# Side-chain replacements in an antibody Fv against a carboxypeptidase family protein

The target is a carboxypeptidase family protein from Bacillota, and the sequence used may represent one domain of it.

Target: MSYILSASSVQMPTTMEQDQLAVDLGITEVEGVVVHGKITDGENAEPIEGAIVKAFFTNPNTEELEGLTHTFSGCDGNYMLYIPPTVEIDDSENPGQKIDYPLAGKEIIIQAVGAENIGDPYECPEVPT

Starting Fv: VH: QVQLQQSDAELVKPGASVKISCKASGYLVNYYKIHWVKQKPEQGLEWIGYIKISNGDTKYNEKFKGKATLTADKSSSTAYMQLNSLTSEDSAVYFCKMGGLNYWGQGTTLTVSS VL: DIVMTQSQKFMSTSLGNRVSVTCKASQNVYTQVAWFQQKPGQSPKTLIYSASKRNSGVPDRFTGSGSGTDFTLTINNVQSEDLAEYFCQQSYNETPTFGGGTKLEIK

Predicted structure:
């Protein structure tokens, strides 16, 4: 069971006596999968910020690797990808039409392509923790 | 750029076994299916099966089950086909072919002779 | 197994002509057909996939058509380098099968 994060806003308190705020976020349950991990250089295990992380599937009709989605690694090298439960491909049985191809049970290729960390500390989307 | 390099021609006796290799080089080659195809002049082309180097997944033409065994070595990006209990009917040119990218190996001629 | 039949084993033509190589499937394979070219002493090359889609680097004079059971590879403006054998293949079911081939000769 996987979820897509939504956003909301909160009004900051006008006094210092409130040290916690609760913000309920409504998220939509989705049937896809979240793939996560960490990108490091292979020799030193140092985190790589800003690496492009791509997901591919194999088109069953052409056997080509086709792109699904991508993301970027964060400041600590972590990444998170949402893989949808289906992908649109050409319908080989009805030329000119599309069909939803199920990804359940299929191999998904995850590839990291290094991007140089360009050194602006605000490029990394860090939230207060 | 993708390349498929097959092992050299083989001359073997009936009843023996042979192992033909197909070395893939190129981008993400371990994640494509490597198909094996047999060609005899009078019988045309026959699909033997495929293997995916990344995970060892295979599929065989029922006609070749027991005759052919497909294996792979991920670290060298090499697919192998072993042919067992050879007879003169196994004499052919064998190709590996990368799915999706549509590259073919140069072929390996197998001659089974007493 | 699905039988792919290429009824003509040999065809002759002249430079610049248009030729059509046909292939018939023993059952509906929808558009799951590929065409290959094999020149003498060489490995096959994929020309057409999905019945009508041209593989990368294949000249526009090669076109594929058909669906269901009847498929055609058309070569317009035949060139001398088109001397080859042409095969169809279905990949609809779990066991791909090839046609018997059609040898094209250039007069």
């Amino acid at each position: 069971m996987s979820y897509i994060l939504s956003a909301s806003s909160v009004q900051m308190p006008t006094t210092m006596e409130q040290d916690q705020l609760a913000v309920d976020l409504g998220i939509t349950e989705v049937e896809g999968v979240v793939v996560h991990g960490k990108i490091t250089d292979g020799e030193n295990a140092e985190p790589i910020e800003g690496a492009i992380v791509k997901a591919f599937f194999t088109n069953p009709n052409t056997e080509e690797l086709e792109g699904l989605t991508h993301t970027f690694s964060g400041c600590d090298g972590n990444y998170m990808l949402y893989i949808p439960p289906t992908v649109e491909i050409d319908d080989s049985e009805n030329p000119g039409q599309k069909i939803d191809y199920p990804l359940a049970g299929k191999e998904i290729i995850i590839q990291a392509v290094g991007a140089e960390n360009i050194g602006d500390p605000y490029e990394c989307p860090e939230v207060p923790t | 750029q993708v390349q498929l390099q097959q092992s050299d021609a083989e001359l073997v006796k009936p009843g023996a076994s042979v192992k033909i290799s197909c070395k893939a080089s190129g981008y993400l080659v371990n994640y494509y299916k490597i198909h094996w195809v047999k060609q005899k002049p009078e019988q045309g082309l026959e699909w033997i099966g495929y293997i995916k180097i990344s995970n060892g997944d295979t599929k065989y033409n029922e006609k070749f089950k027991g005759k052919a065994t497909l294996t792979a070595d991920k670290s060298s990006s090499t697919a192998y086909m072993q042919l067992n209990s050879l007879t003169s009917e196994d004499s052919a040119v064998y190709f590996c072919k990368m799915g999706g990218l549509n590259y073919w190996g140069q072929g390996t001629t197998l001659t089974v002779s007493s | 197994d699905i039988v792919m039949t290429q009824s003509q084993k040999f065809m002759s033509t002249s430079l610049g002509n248009r030729v059509s190589v046909t292939c018939k499937a023993s059952q509906n394979v929808y558009t799951q057909v590929a065409w290959f070219q094999q020149k003498p002493g060489q490995s096959p090359k994929t020309l057409i996939y999905s019945a009508s889609k041209r593989n990368s680097g294949v000249p526009d004079r090669f076109t594929g058509s058909g669906s269901g059971t009847d498929f055609t590879l058309t070569i317009n403006n035949v060139q001398s380098e088109d001397l080859a054998e042409y095969f169809c293949q279905q990949s609809y079911n779990e066991t791909p099968t090839f046609g018997g081939g059609t040898k094209l000769e250039i007069k």

The site combines strand residues (Phe56, Glu63 to Leu65, Asp90, Ile109, Gln111) with loop residues (Asn61, Thr62, Ser92, Glu93, Pro95, Glu107). Numbering is sequential along each chain, and antibody residues are marked heavy-chain or light-chain. All structures are predictions, and every effect on binding is computed from them rather than measured. Each trial modifies the running best, initially the starting Fv, and is compared with it.

## The heavy-chain loops and their light-chain neighbours

Trial 1 combines heavy-chain G100Y in CDR-H3 with light-chain Q32T in CDR-L1, and expected binding is about unchanged. The tyrosine keeps the glycine's backbone hydrogen bond to target Thr62 and adds packing against Asn61, Thr62 and Glu63, while the shorter threonine largely withdraws from target Ser92. These and smaller shifts elsewhere may cancel out. Neither replacement is kept.

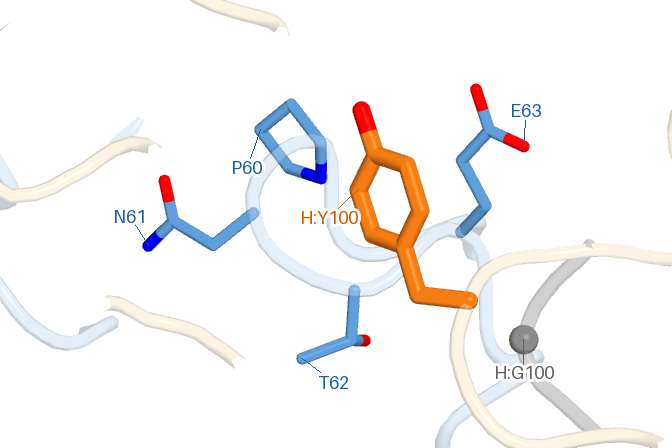
Heavy-chain G100Y near target Asn61, Thr62 and Glu63, with the old binder laid onto the new pose; in close-ups the old side chain is gray, the new one orange and target residues blue. Dashes in these pictures mark polar contacts in a single prediction; the text goes by what most predictions agree on, which may be fewer bonds.

With heavy-chain Y31R in CDR-H1 and K52R in CDR-H2, trial 2 is expected to be a much weaker binder. It has no reliable pose, so only the old contacts can be read: the tyrosine lies against target Leu65 and Ile109, and the lysine forms a salt bridge with Glu107. The second replacement preserves charge, so putting arginine on a hydrophobic patch is the likelier, though unproven, cause. Both are discarded.

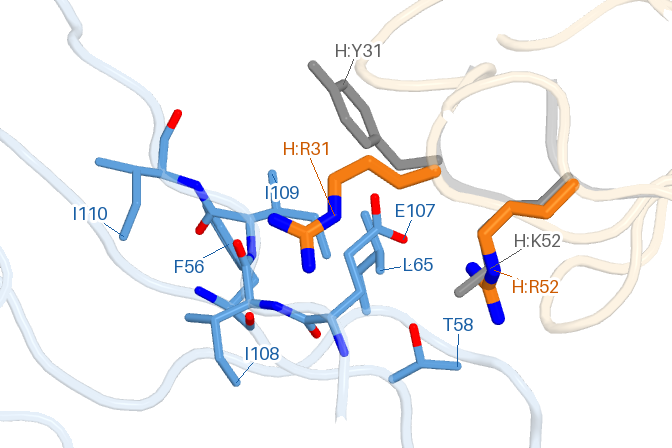
Heavy-chain Y31R and K52R near target Leu65, Glu107 and Ile109, with the variant laid onto the earlier design's pose.

Trial 3 introduces heavy-chain L101R in CDR-H3 and light-chain Y92R in CDR-L3, giving what is expected to be a stronger binder. The light-chain arginine forms a salt bridge with target Glu93, which the tyrosine only grazes. The heavy-chain arginine, like the leucine, only skims Glu64. Elsewhere, heavy-chain Leu28 reaches target Phe56 and heavy-chain Tyr32 engages Glu64, while heavy-chain Ser54 loses its hydrogen bond to Glu107. Those shifts also occur in trial 1, so charge pairing is the more plausible explanation. This variant becomes the running best.

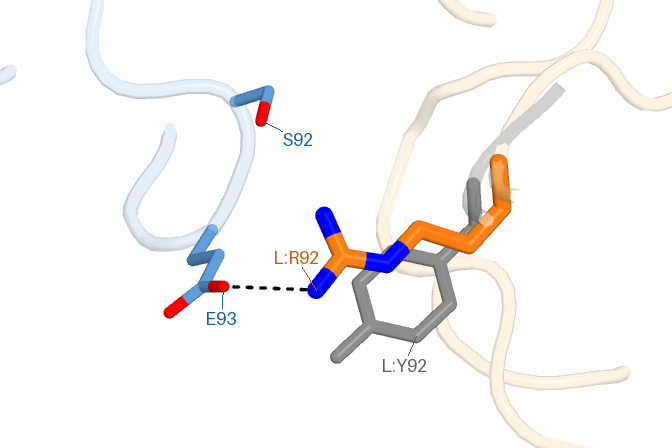
Light-chain Y92R beside target Ser92 and Glu93.

## CDR-L1 and the surrounding interface

The single CDR-L1 replacement of trial 4, light-chain Y30G, is expected to make a stronger binder. The tyrosine rests against target Glu93, whereas glycine only brushes Ser92 and Glu93. Nearby, light-chain Gln32 gains contact with target Asn61, suggesting that removing the ring lets the loop settle more closely. The glycine is carried forward.

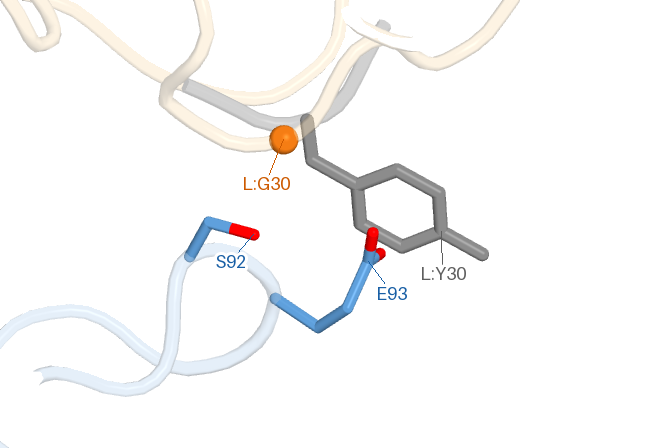
Light-chain Y30G beside target Ser92 and Glu93.

In trial 5, light-chain T31S and Q32G, both in CDR-L1, yield a design expected to be a weaker binder. Serine keeps the threonine's backbone-to-backbone hydrogen bond with target Ser92, but loses the side-chain bond to that backbone and the packing against Pro95. Glycine gives up the glutamine's contacts with Asn61 and Ser92. Trimming both side chains probably leaves too little surface against these target loops, and the running best stands.

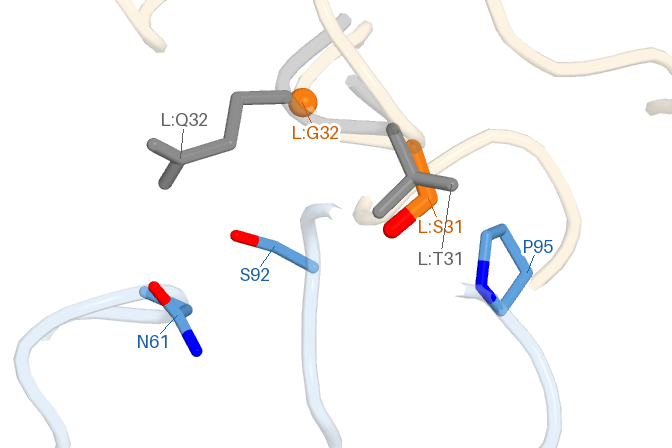
Light-chain T31S and Q32G near target Asn61, Ser92 and Pro95.

Trial 6 pairs heavy-chain Y32L in CDR-H1 with light-chain S50R in CDR-L2, and a far weaker binder is expected. No dependable complex emerges. The tyrosine hydrogen-bonds to target Glu64 and lies against Glu64 and Leu65, a dual role that leucine cannot fill without a polar group. The serine only just reaches target Thr62, and arginine might crowd that space. The effects cannot be separated, and both replacements are dropped.

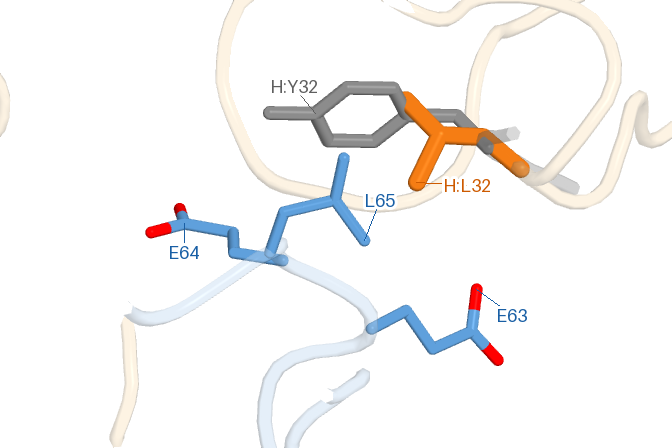
Heavy-chain Y32L near target Glu63, Glu64 and Leu65.

Heavy-chain N102F in CDR-H3 and light-chain Q32L in CDR-L1 make up trial 7, which is expected to be a stronger binder. Phenylalanine lightly meets target Thr62, where asparagine has no persistent contact. Leucine covers target Asn61 and Ser92 as glutamine does. The contacts change too little to explain the gain, although burying less polar side chains may help. Both replacements join the running best.

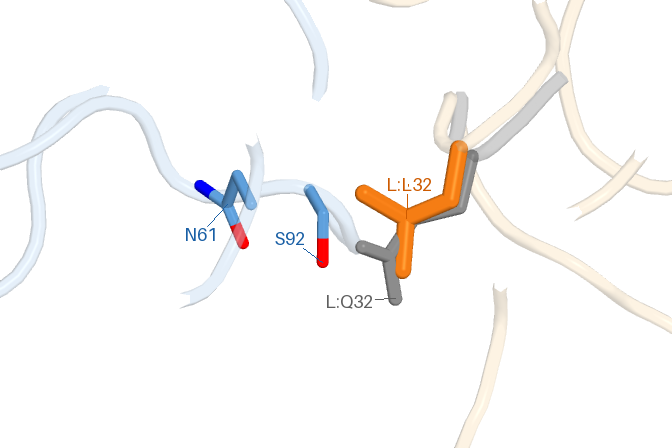
Light-chain Q32L beside target Asn61 and Ser92.

## CDR-H3 and the region around CDR-L2

Trial 8 makes heavy-chain R101P in CDR-H3 together with light-chain T31S in CDR-L1; the result is expected to be a much weaker binder. Its placement on the target is uncertain. In the running best, the arginine now forms a salt bridge with target Glu64. Proline removes that charge and constrains the backbone, while serine may again weaken the hold on target Ser92 and Pro95. Neither is retained.

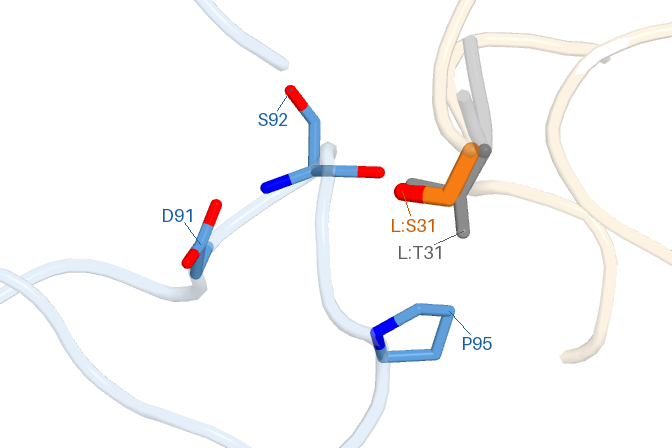
Light-chain T31S near target Asp91, Ser92 and Pro95.

For trial 9, heavy-chain R101Y in CDR-H3 accompanies light-chain Y49P in the framework, and the variant is expected to be a weaker binder. The salt bridge to target Glu64 gives way to a glancing tyrosine contact. Proline loses the light-chain ring's packing against target Thr62 and could also distort the framework. Either loss could account for the decline, and the pair is set aside.

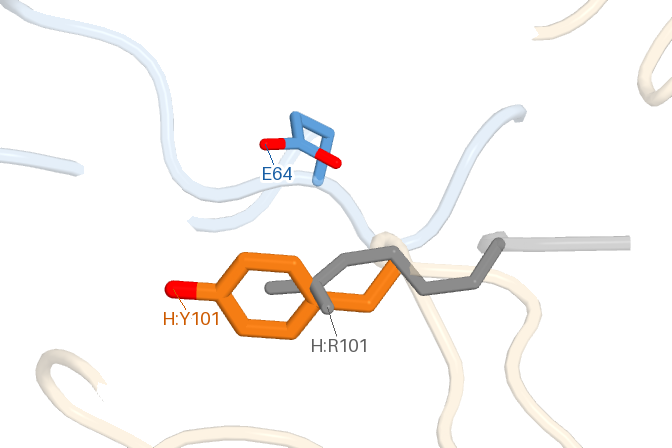
Heavy-chain R101Y beside target Glu64.

Heavy-chain F102Y in CDR-H3 and light-chain S50F in CDR-L2, tested in trial 10, leave expected binding essentially level. Either heavy-chain ring makes only marginal contact with target Thr62. The light-chain phenylalanine lies against target Asn61, Asp90 and Ser92, reaching well beyond the serine. Covering these polar groups with a nonpolar ring may cost as much as it gains. The running best is unchanged.

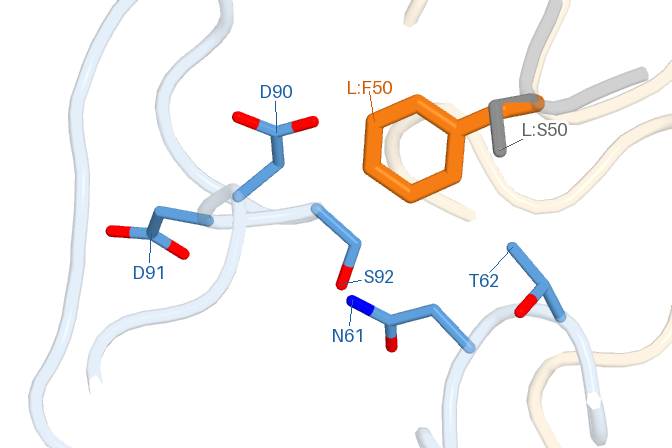
Light-chain S50F near target Asn61, Asp90 and Ser92.

## Contacts across both chains

Trial 11, with heavy-chain L28P in CDR-H1 and light-chain G30N in CDR-L1, is expected to be a far weaker binder. The prediction finds no convincing pose. The leucine sits against target Phe56 and Leu65, a hydrophobic match that the shorter, rigid proline may disrupt. Asparagine restores a side chain near target Ser92 and Glu93, where glycine is favored over tyrosine. Both replacements are rejected.

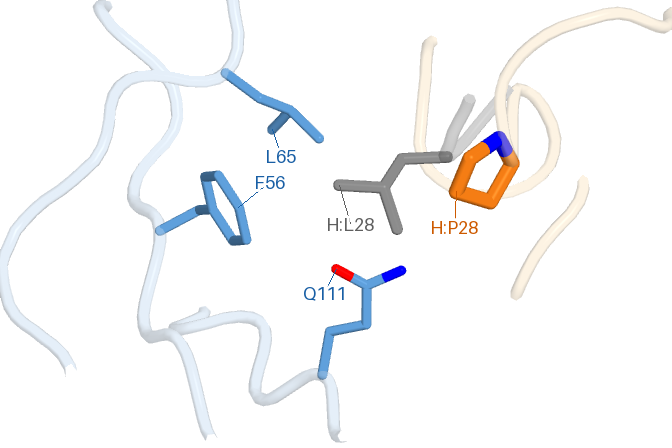
Heavy-chain L28P near target Phe56, Leu65 and Gln111, with the variant laid onto the earlier design's pose.

When trial 12 makes light-chain L32D in CDR-L1 and S50G in CDR-L2, a much weaker binder is expected. Aspartate keeps only a trace of the leucine's contact with target Asn61 and Ser92, and glycine loses the serine's faint contact with Thr62. A carboxylate may be costly to bury and repelled by this acidic site. Neither change is kept.

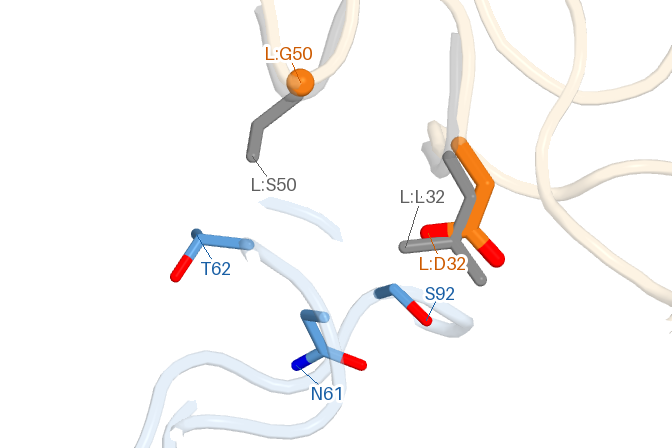
Light-chain L32D and S50G near target Asn61, Thr62 and Ser92.

In trial 13, heavy-chain G99L in CDR-H3 with light-chain K53E in CDR-L2 is expected to give a weaker binder. Leucine makes fuller contact with target Glu63 than glycine does. However, the charge reversal abolishes the lysine's salt bridge to target Asp90, and light-chain Tyr49 loses contact with Thr62. These losses probably outweigh the added packing, and the variant is dropped.

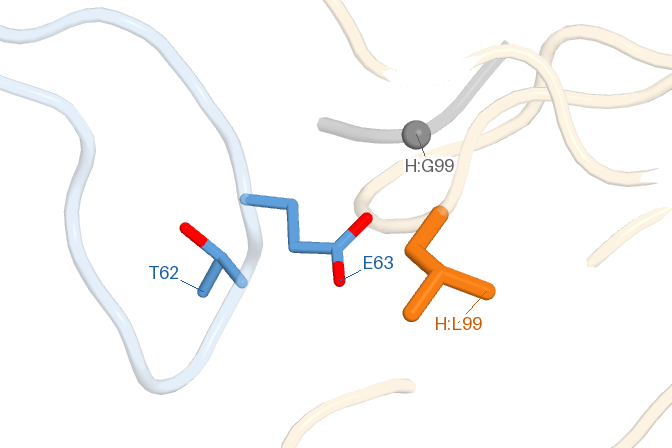
Heavy-chain G99L beside target Thr62 and Glu63.

Trial 14 brings together heavy-chain G100H in CDR-H3 and light-chain T31N in CDR-L1, and is expected to be a weaker binder. Histidine rests against target Thr62 and Glu63 but lacks the glycine's backbone bond to Thr62. Asparagine keeps the backbone pairing with target Ser92 and the contact with Pro95, yet loses the threonine's side-chain bond. Heavy-chain Tyr32 also loses its bond to target Glu64. Extra packing seems not to compensate for these hydrogen bonds, so the running best remains.

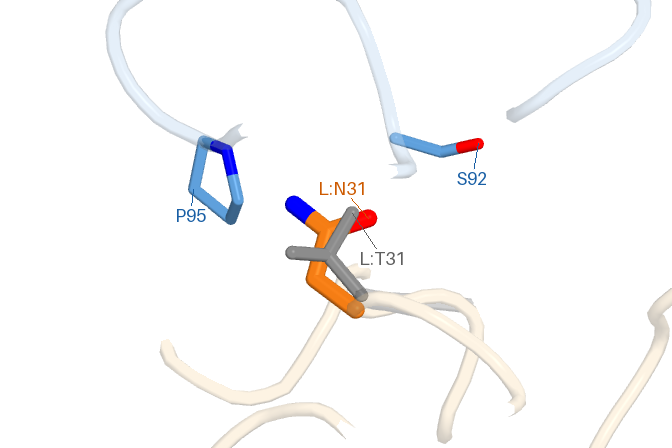
Light-chain T31N near target Ser92 and Pro95.

## CDR-L3 and CDR-H1

Light-chain T95S in CDR-L3, the sole replacement in trial 15, is expected to bind about as strongly as the running best. Neither side chain makes lasting contact with the target, which probably explains why losing a methyl group matters little. Threonine stays.

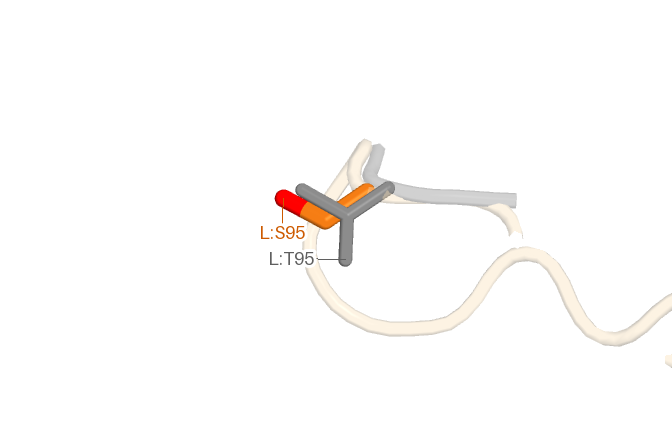
Light-chain T95S, with no target residue close enough to be drawn.

Trial 16 makes heavy-chain Y27G and K33L, both in CDR-H1, and the design is expected to be a stronger binder. Glycine gives up the tyrosine's hydrogen bond and packing with target Gln111. Leucine still lies against target Glu63 but forfeits the lysine's salt bridge. The contacts do not explain the gain; a more relaxed loop or a lower cost of burial is possible. The pair is carried forward.

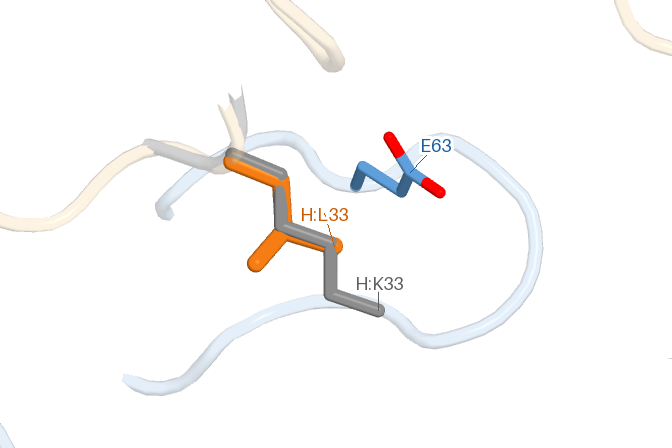
Heavy-chain K33L beside target Glu63.

With heavy-chain Y32H alone in CDR-H1, trial 17 is expected to be a weaker binder. Histidine still meets target Leu65 but loses the tyrosine's hydrogen bond and packing with Glu64. The smaller ring probably cannot span both residues, which also fits the leucine variant of trial 6. Tyrosine is retained.

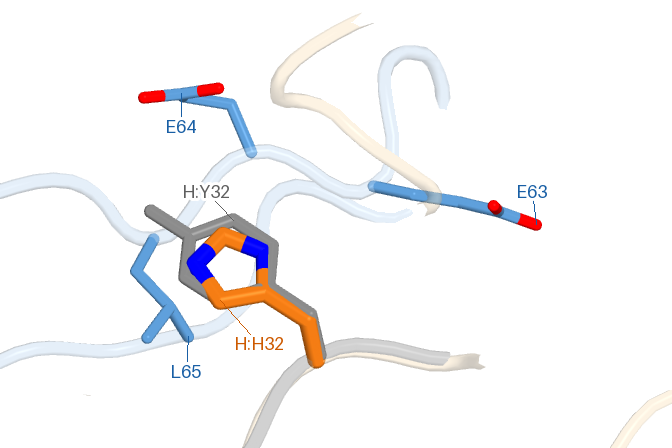
Heavy-chain Y32H near target Glu63, Glu64 and Leu65.

## The resulting interface

The best design comes from trial 16. It carries heavy-chain Y27G, K33L, L101R and N102F and light-chain Y30G, Q32L and Y92R. It is expected to be a much stronger binder than the starting Fv, although confidence in its interface is only moderate.

Final Fv: VH: QVQLQQSDAELVKPGASVKISCKASGGLVNYYLIHWVKQKPEQGLEWIGYIKISNGDTKYNEKFKGKATLTADKSSSTAYMQLNSLTSEDSAVYFCKMGGRFYWGQGTTLTVSS VL: DIVMTQSQKFMSTSLGNRVSVTCKASQNVGTLVAWFQQKPGQSPKTLIYSASKRNSGVPDRFTGSGSGTDFTLTINNVQSEDLAEYFCQQSRNETPTFGGGTKLEIK

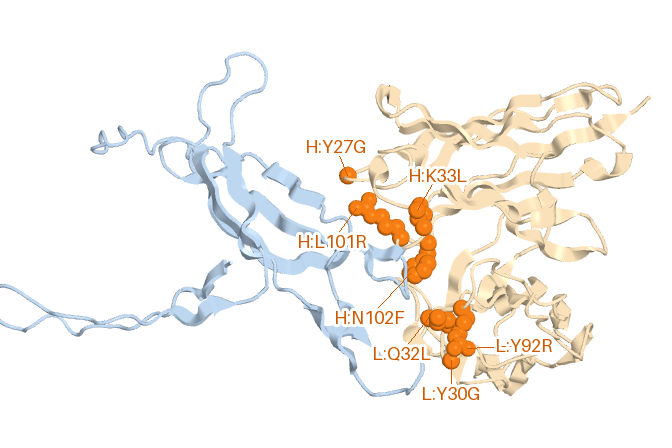
The final complex, with the target pale blue, the binder pale orange and side chains that differ from the start as orange spheres.

On the heavy chain, the predictions favor hydrophobic side chains against the target's strands: Leu28 on target Phe56, Leu65 and Gln111, and Tyr31 on target Ile109. Heavy-chain Tyr32 supplies both a ring and a hydroxyl at target Glu64 and Leu65. Target Glu63 is held by packing from heavy-chain Leu33 and by hydrogen bonds from heavy-chain His35 and the Gly100 backbone, without needing a salt bridge.

On the light chain, they favor small Gly30, Thr31 for hydrogen bonding to target Ser92 and packing against Pro95, nonpolar Leu32 over target Asn61 and Ser92, and aromatic Tyr49 against target Thr62. Positive side chains suit particular acids: heavy-chain Lys52 pairs with target Glu107, light-chain Lys53 with Asp90, and light-chain Arg92 with Glu93.

The predictions disfavor variants that put acidic residues at light-chain 32 or 53, arginine on the hydrophobic patch, or proline at contact positions, and those that replace heavy-chain Tyr32 or light-chain Thr31. Of these, only heavy-chain Y32H is tested alone, so the other cautions are inferences from paired replacements.